# Designing a nanobody against a bacterial DUF86 protein

The target is a DUF86 domain-containing protein from bacteria, and the sequence used may be just one domain of it. The site is mostly helical, drawing on stretches near both ends of the chain, with hydrophobic side chains set among charged ones.

Target sequence: MDWSLIEQKLESLRRSIQRVKEKCPKNAAALGSDYDAQDILSLNLTRAVQMCVDIGTHLVARSEYPPPATMGKTFDILCESGIITADLANRLKKAVGFRNLAVHNYESINWAIVFAIATAHLQDFEEFAKAVVRLNDK

Starting nanobody: EVKLVESGGGLVQPGGSLRLSCAASGFTSEILLMGWYRQTPGKQRDLVADILFEDFIDYGDSVKGRFTISRDNTKNTVYLQMNSLKPEDTAVYYCAAALLKDVPRWYWGQGTQVTVSS

Every structure and binding outcome here is computed, and none is measured. Residues are numbered sequentially along each chain, not by an antibody scheme, and CDR1 to CDR3 are the binder's variable loops. Each mutant alters one binder residue in the current lead, the best design so far, and is compared with that lead.

## 1. V103T

What happens when valine in CDR3 becomes threonine?

Prediction: V103T is much more likely to bind, by the model, and becomes the current lead. Valine rests against target W3 and L10, whereas the more polar threonine has no lasting contact. The benefit may be indirect: binder S29 gains a hydrogen bond to target E7 and binder L32 now meets target L10, although binder E30 loses its salt bridge to target R14.

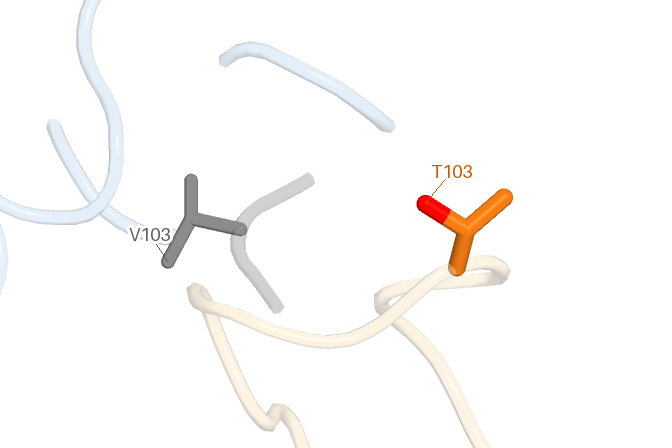
V103T, with the old binder laid onto the new pose, the old side chain gray and the new orange; target residues, blue in close-ups, are too distant to appear. Each close-up shows one of several predicted models, with close polar atoms joined by dashes; some don't hold up in repeat predictions, and the text doesn't count them.

## 2. K101Y

How does tyrosine fare in place of this CDR3 lysine?

Prediction: Predicted binding is much weaker with K101Y, so lysine stays. Both side chains lie against target S4 and E7, but only lysine forms a salt bridge with E7. The hydrogen bond from binder S29 to that glutamate also goes, and the combined loss may explain the drop.

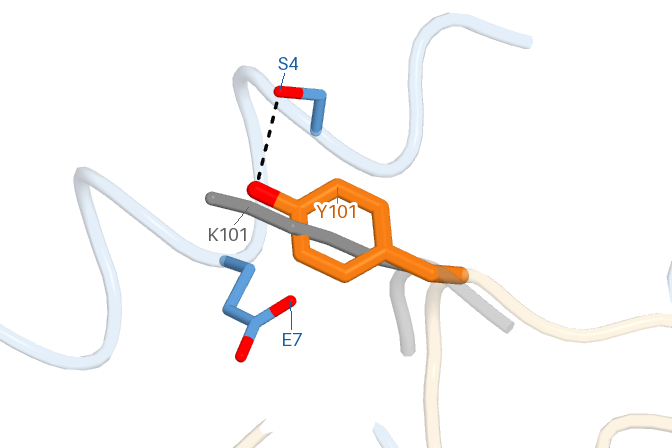
K101Y with target S4 and E7.

## 3. R105Q

What if glutamine replaces the arginine in CDR3?

Prediction: The predicted effect of R105Q is negative, and it is dropped. Arginine leans on target W3 and N136, while glutamine finds no stable partner, perhaps because it is too short to reach them.

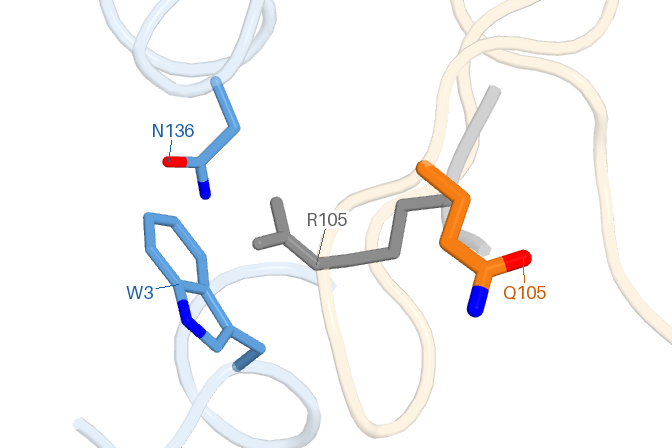
R105Q with target W3 and N136.

## 4. W106Y

What does a smaller aromatic ring do in CDR3?

Prediction: W106Y is far less likely to bind, by the model. Tryptophan only grazes target V133 and R134, yet the mutant cannot be placed reliably on the target. Such light contacts do not explain so large an effect.

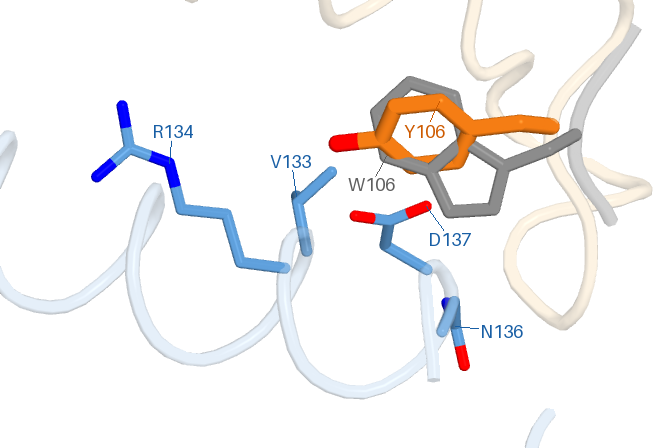
W106Y with target V133, R134, N136 and D137.

## 5. F56L

How does leucine compare with this CDR2 phenylalanine?

Prediction: F56L makes predicted binding much weaker. The ring spans target Q123, E126, E127 and K130, and leucine no longer reaches Q123. A broad, flat side chain probably covers this helix surface better.

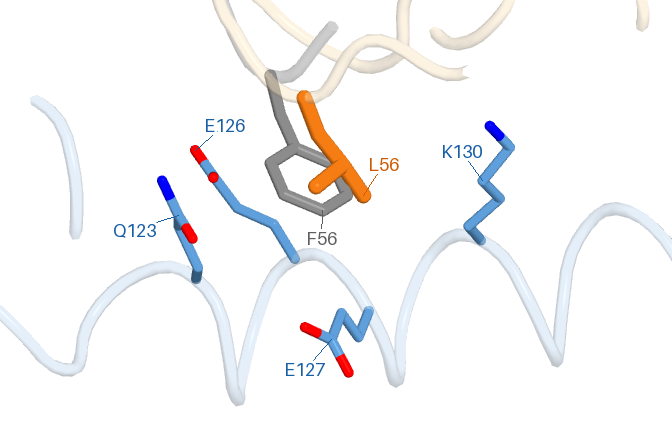
F56L with target Q123, E126, E127 and K130.

## 6. L100Y

What follows from enlarging this CDR3 leucine to tyrosine?

Prediction: L100Y has a strongly negative predicted effect. Tyrosine retains leucine's contacts with target W3, E7 and V133 and adds L10 and V132. However, binder S29 loses its hydrogen bond to target E7, and binder E54 its packing against target R14 and Q18, suggesting that the bulk disturbs the wider fit.

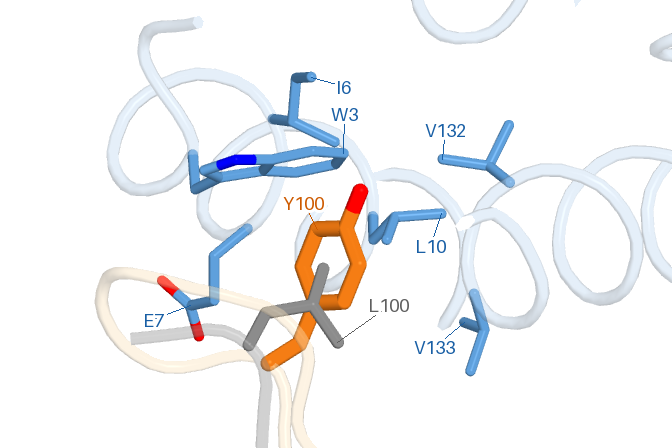
L100Y with target W3, I6, E7, L10, V132 and V133.

## 7. E54Q

What happens when this CDR2 glutamate loses its charge?

Prediction: With E54Q, predicted binding is about the same, and the current lead stands. Glutamate forms a salt bridge with target R14 and lies against Q18, while glutamine only brushes them. That salt bridge appears dispensable when a similar polar group remains.

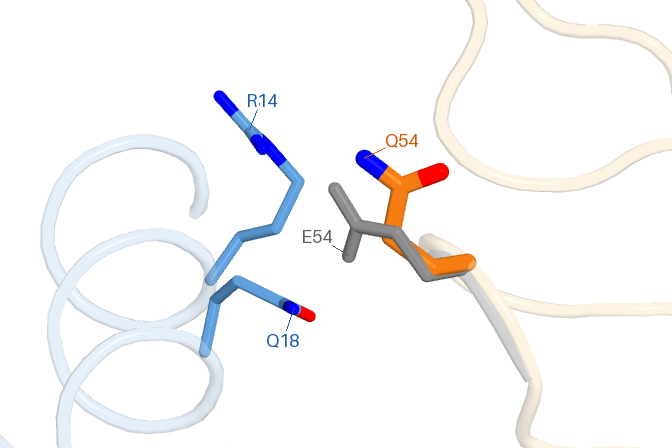
E54Q with target R14 and Q18.

## 8. E30P

What does proline do in place of the CDR1 glutamate?

Prediction: Predicted binding is stronger with E30P, which joins V103T in the current lead. Glutamate makes only glancing contact with target E7 and E11, and proline has no persistent partner. Removing a negative charge near those acids may help, as may stiffening the loop. Elsewhere, binder L33 gains contact with target R134 and binder P104 with target W3 and N136, while binder K101 loses its salt bridge.

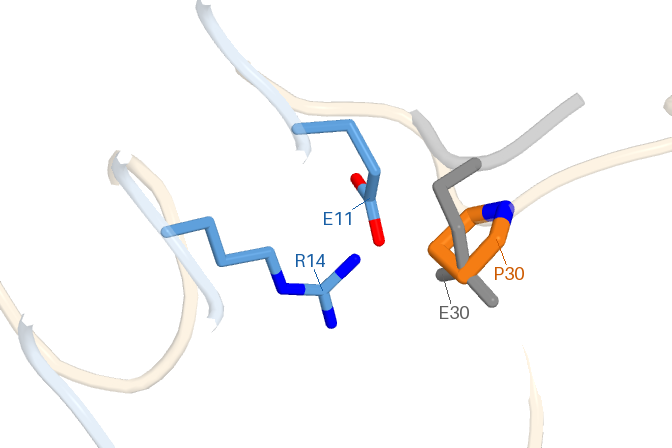
E30P with target E11 and R14.

## 9. K101D

What if the charge of the CDR3 lysine is reversed?

Prediction: By the model, K101D is much less likely to bind. In the current lead, lysine's backbone hydrogen-bonds to the backbone of target S4. Aspartate loses that bond and only skims target W3. Repulsion from nearby target E7 could be displacing the loop.

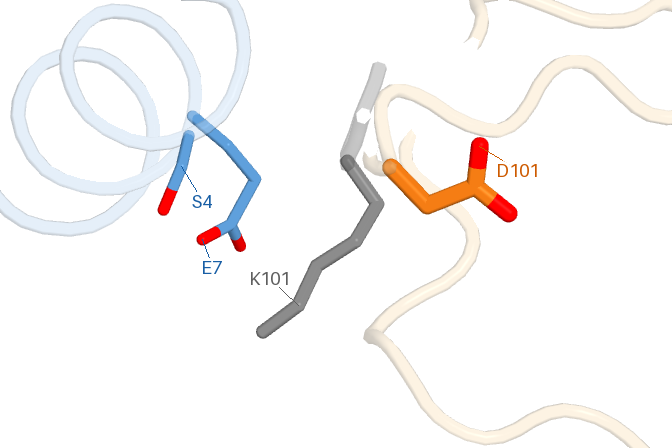
K101D with target S4 and E7.

## 10. D50E

Does the length of this CDR2 acid matter?

Prediction: The predicted effect of D50E is roughly neutral, and aspartate stays. Either acid forms salt bridges with target K130 and R134, whose long, flexible side chains can probably accommodate the extra carbon.

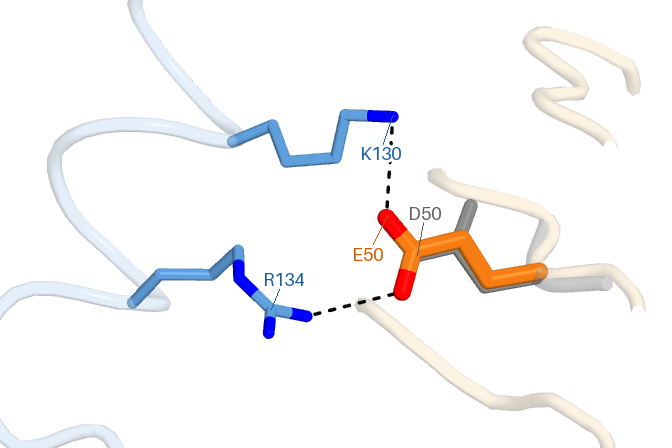
D50E with target K130 and R134.

## 11. W106Y

How does this tyrosine fare now that the current lead carries E30P?

Prediction: W106Y gives weaker predicted binding here. Tryptophan sits against target D137, whereas tyrosine contacts target R134. Binder L33 loses its packing against that arginine and binder Y37 its hydrogen bond, so tyrosine may be disrupting more useful interactions.

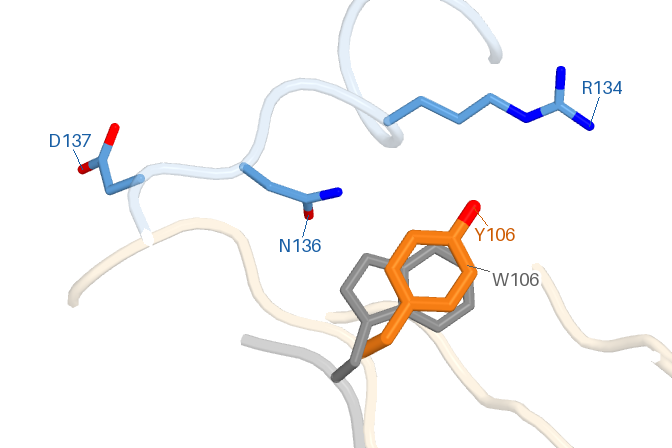
W106Y with target R134, N136 and D137.

## 12. D50L

What happens when this CDR2 aspartate becomes hydrophobic?

Prediction: The predicted effect of D50L is strongly negative. Leucine cannot replace the salt bridges to target K130 and R134, and no reliable arrangement of the complex emerges. Since glutamate is tolerated, the negative charge is probably what counts.

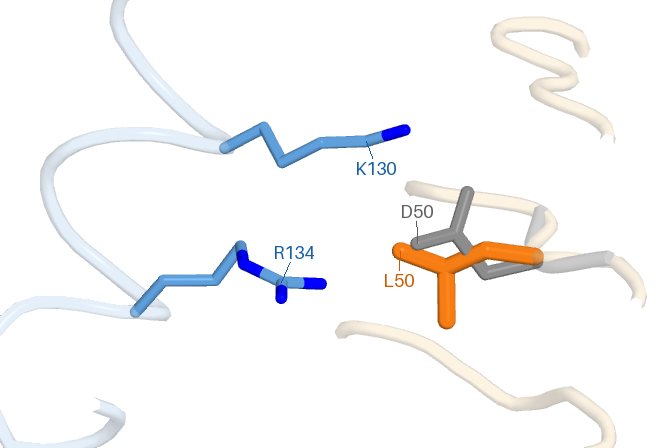
D50L laid onto the earlier design's pose, with target K130 and R134.

## 13. D55M

How does methionine compare with another CDR2 aspartate?

Prediction: D55M is far less likely to bind, by the model. Aspartate forms a salt bridge with target K21, despite lying near the like-charged E126. Methionine instead settles against target R14 and Q18, and binder L32, L33 and Y37 lose contacts. The salt bridge may help hold the binder in position.

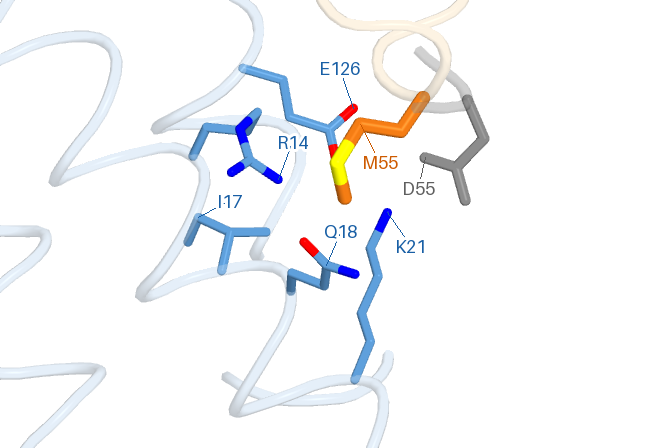
D55M with target R14, I17, Q18, K21 and E126.

## 14. L32Y

What changes with tyrosine in place of this CDR1 leucine?

Prediction: L32Y leaves predicted binding essentially unchanged and is not carried forward. Leucine touches target L10, while tyrosine lies against target E7 and hydrogen-bonds to E11. Binder L100 picks up contact with target L10, so gains and losses may balance.

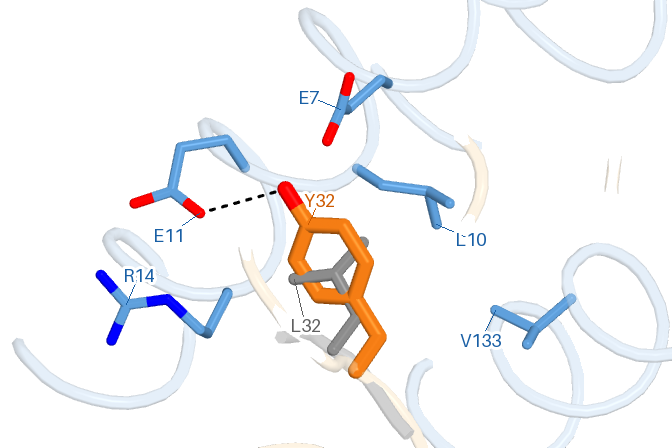
L32Y with target E7, L10, E11, R14 and V133.

## 15. F56R

What if a positive charge replaces this CDR2 ring?

Prediction: Predicted binding is far weaker for F56R. Arginine forms a salt bridge with target E126 but gives up Q123, E127 and K130. As with leucine, reduced coverage of the helix seems costly, even with a new charge pair.

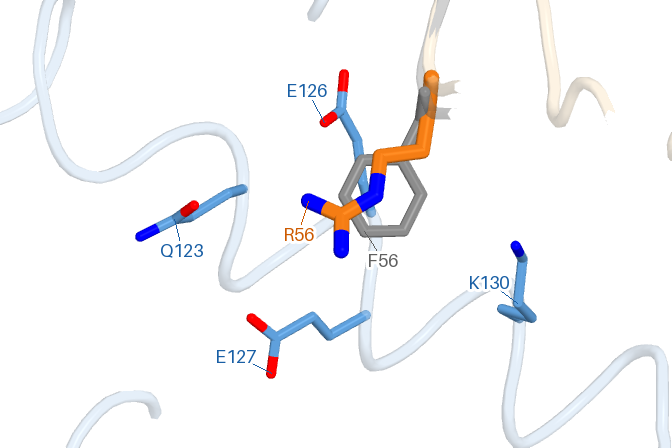
F56R with target Q123, E126, E127 and K130.

## 16. L100D

What does an acid do in place of this CDR3 leucine?

Prediction: L100D is much less likely to bind, by the model. Leucine's hydrophobic contacts with target W3 and V133 vanish, and aspartate sits beside the negatively charged target E7. Together with the tyrosine mutant, this suggests a need for a nonpolar side chain of moderate size.

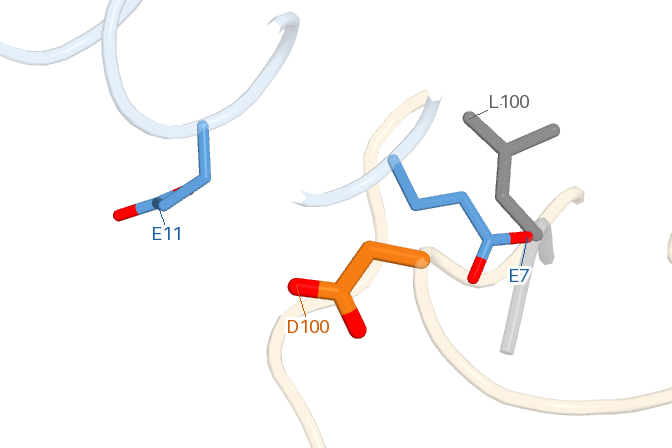
L100D, with the old binder laid onto the new pose, beside target E7 and E11.

## 17. E54M

How does methionine fare in place of the CDR2 glutamate?

Prediction: E54M has a strongly negative predicted effect. Methionine keeps neither the salt bridge to target R14 nor the contact with Q18, and neighboring binder F53 loses target L13 and I17. Because uncharged glutamine is tolerated on an earlier lead, lost polarity and disturbed packing are likelier causes than charge alone.

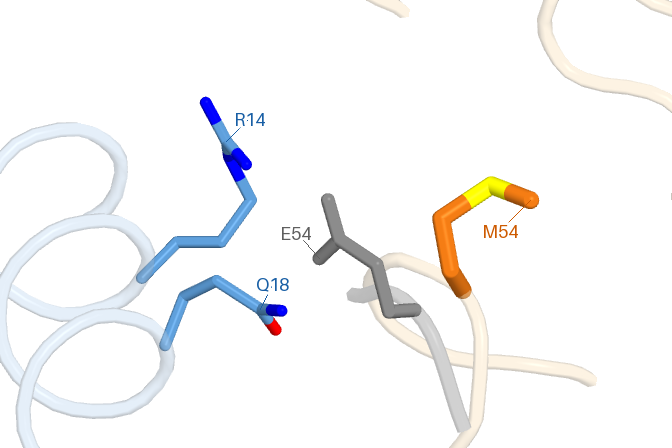
E54M with target R14 and Q18.

## The resulting design

The best design overall carries V103T and E30P. Its predicted binding is much stronger than that of the starting nanobody, and its interface is modelled with confidence.

Final sequence: EVKLVESGGGLVQPGGSLRLSCAASGFTSPILLMGWYRQTPGKQRDLVADILFEDFIDYGDSVKGRFTISRDNTKNTVYLQMNSLKPEDTAVYYCAAALLKDTPRWYWGQGTQVTVSS

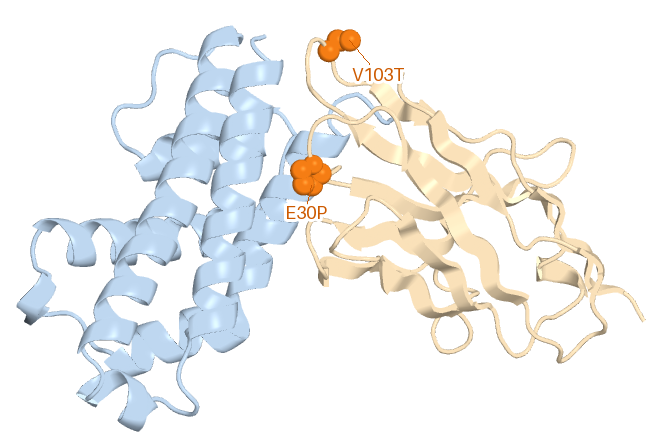
The whole final complex, with the target pale blue, the binder pale orange and the side chains changed by V103T and E30P as orange spheres.

## What does this target want from a binder?

In CDR2, the predictions favor an acid at binder position 50 for target K130 and R134, aspartate at 55 for target K21, and a polar side chain at 54 near target R14. They also favor phenylalanine at 56, spread along the target helix from Q123 to K130. Binder L33, L52 and F53 add packing and framework Y37 hydrogen-bonds to target R134, though no mutant tests these positions.

In CDR3, they favor leucine at 100 against target W3 and V133, lysine at 101 beside target S4, arginine at 105 and tryptophan at 106. Threonine at 103 and, in CDR1, proline at 30 are preferred without lasting contacts of their own, possibly because they let other residues fit better.

The predictions argue against acids at binder positions 30, 100 and 101 near target E7, hydrophobic replacements for the CDR2 acids at 50, 54 and 55, extra bulk at 100, and trading the ring at 56 for a smaller side chain or a salt bridge.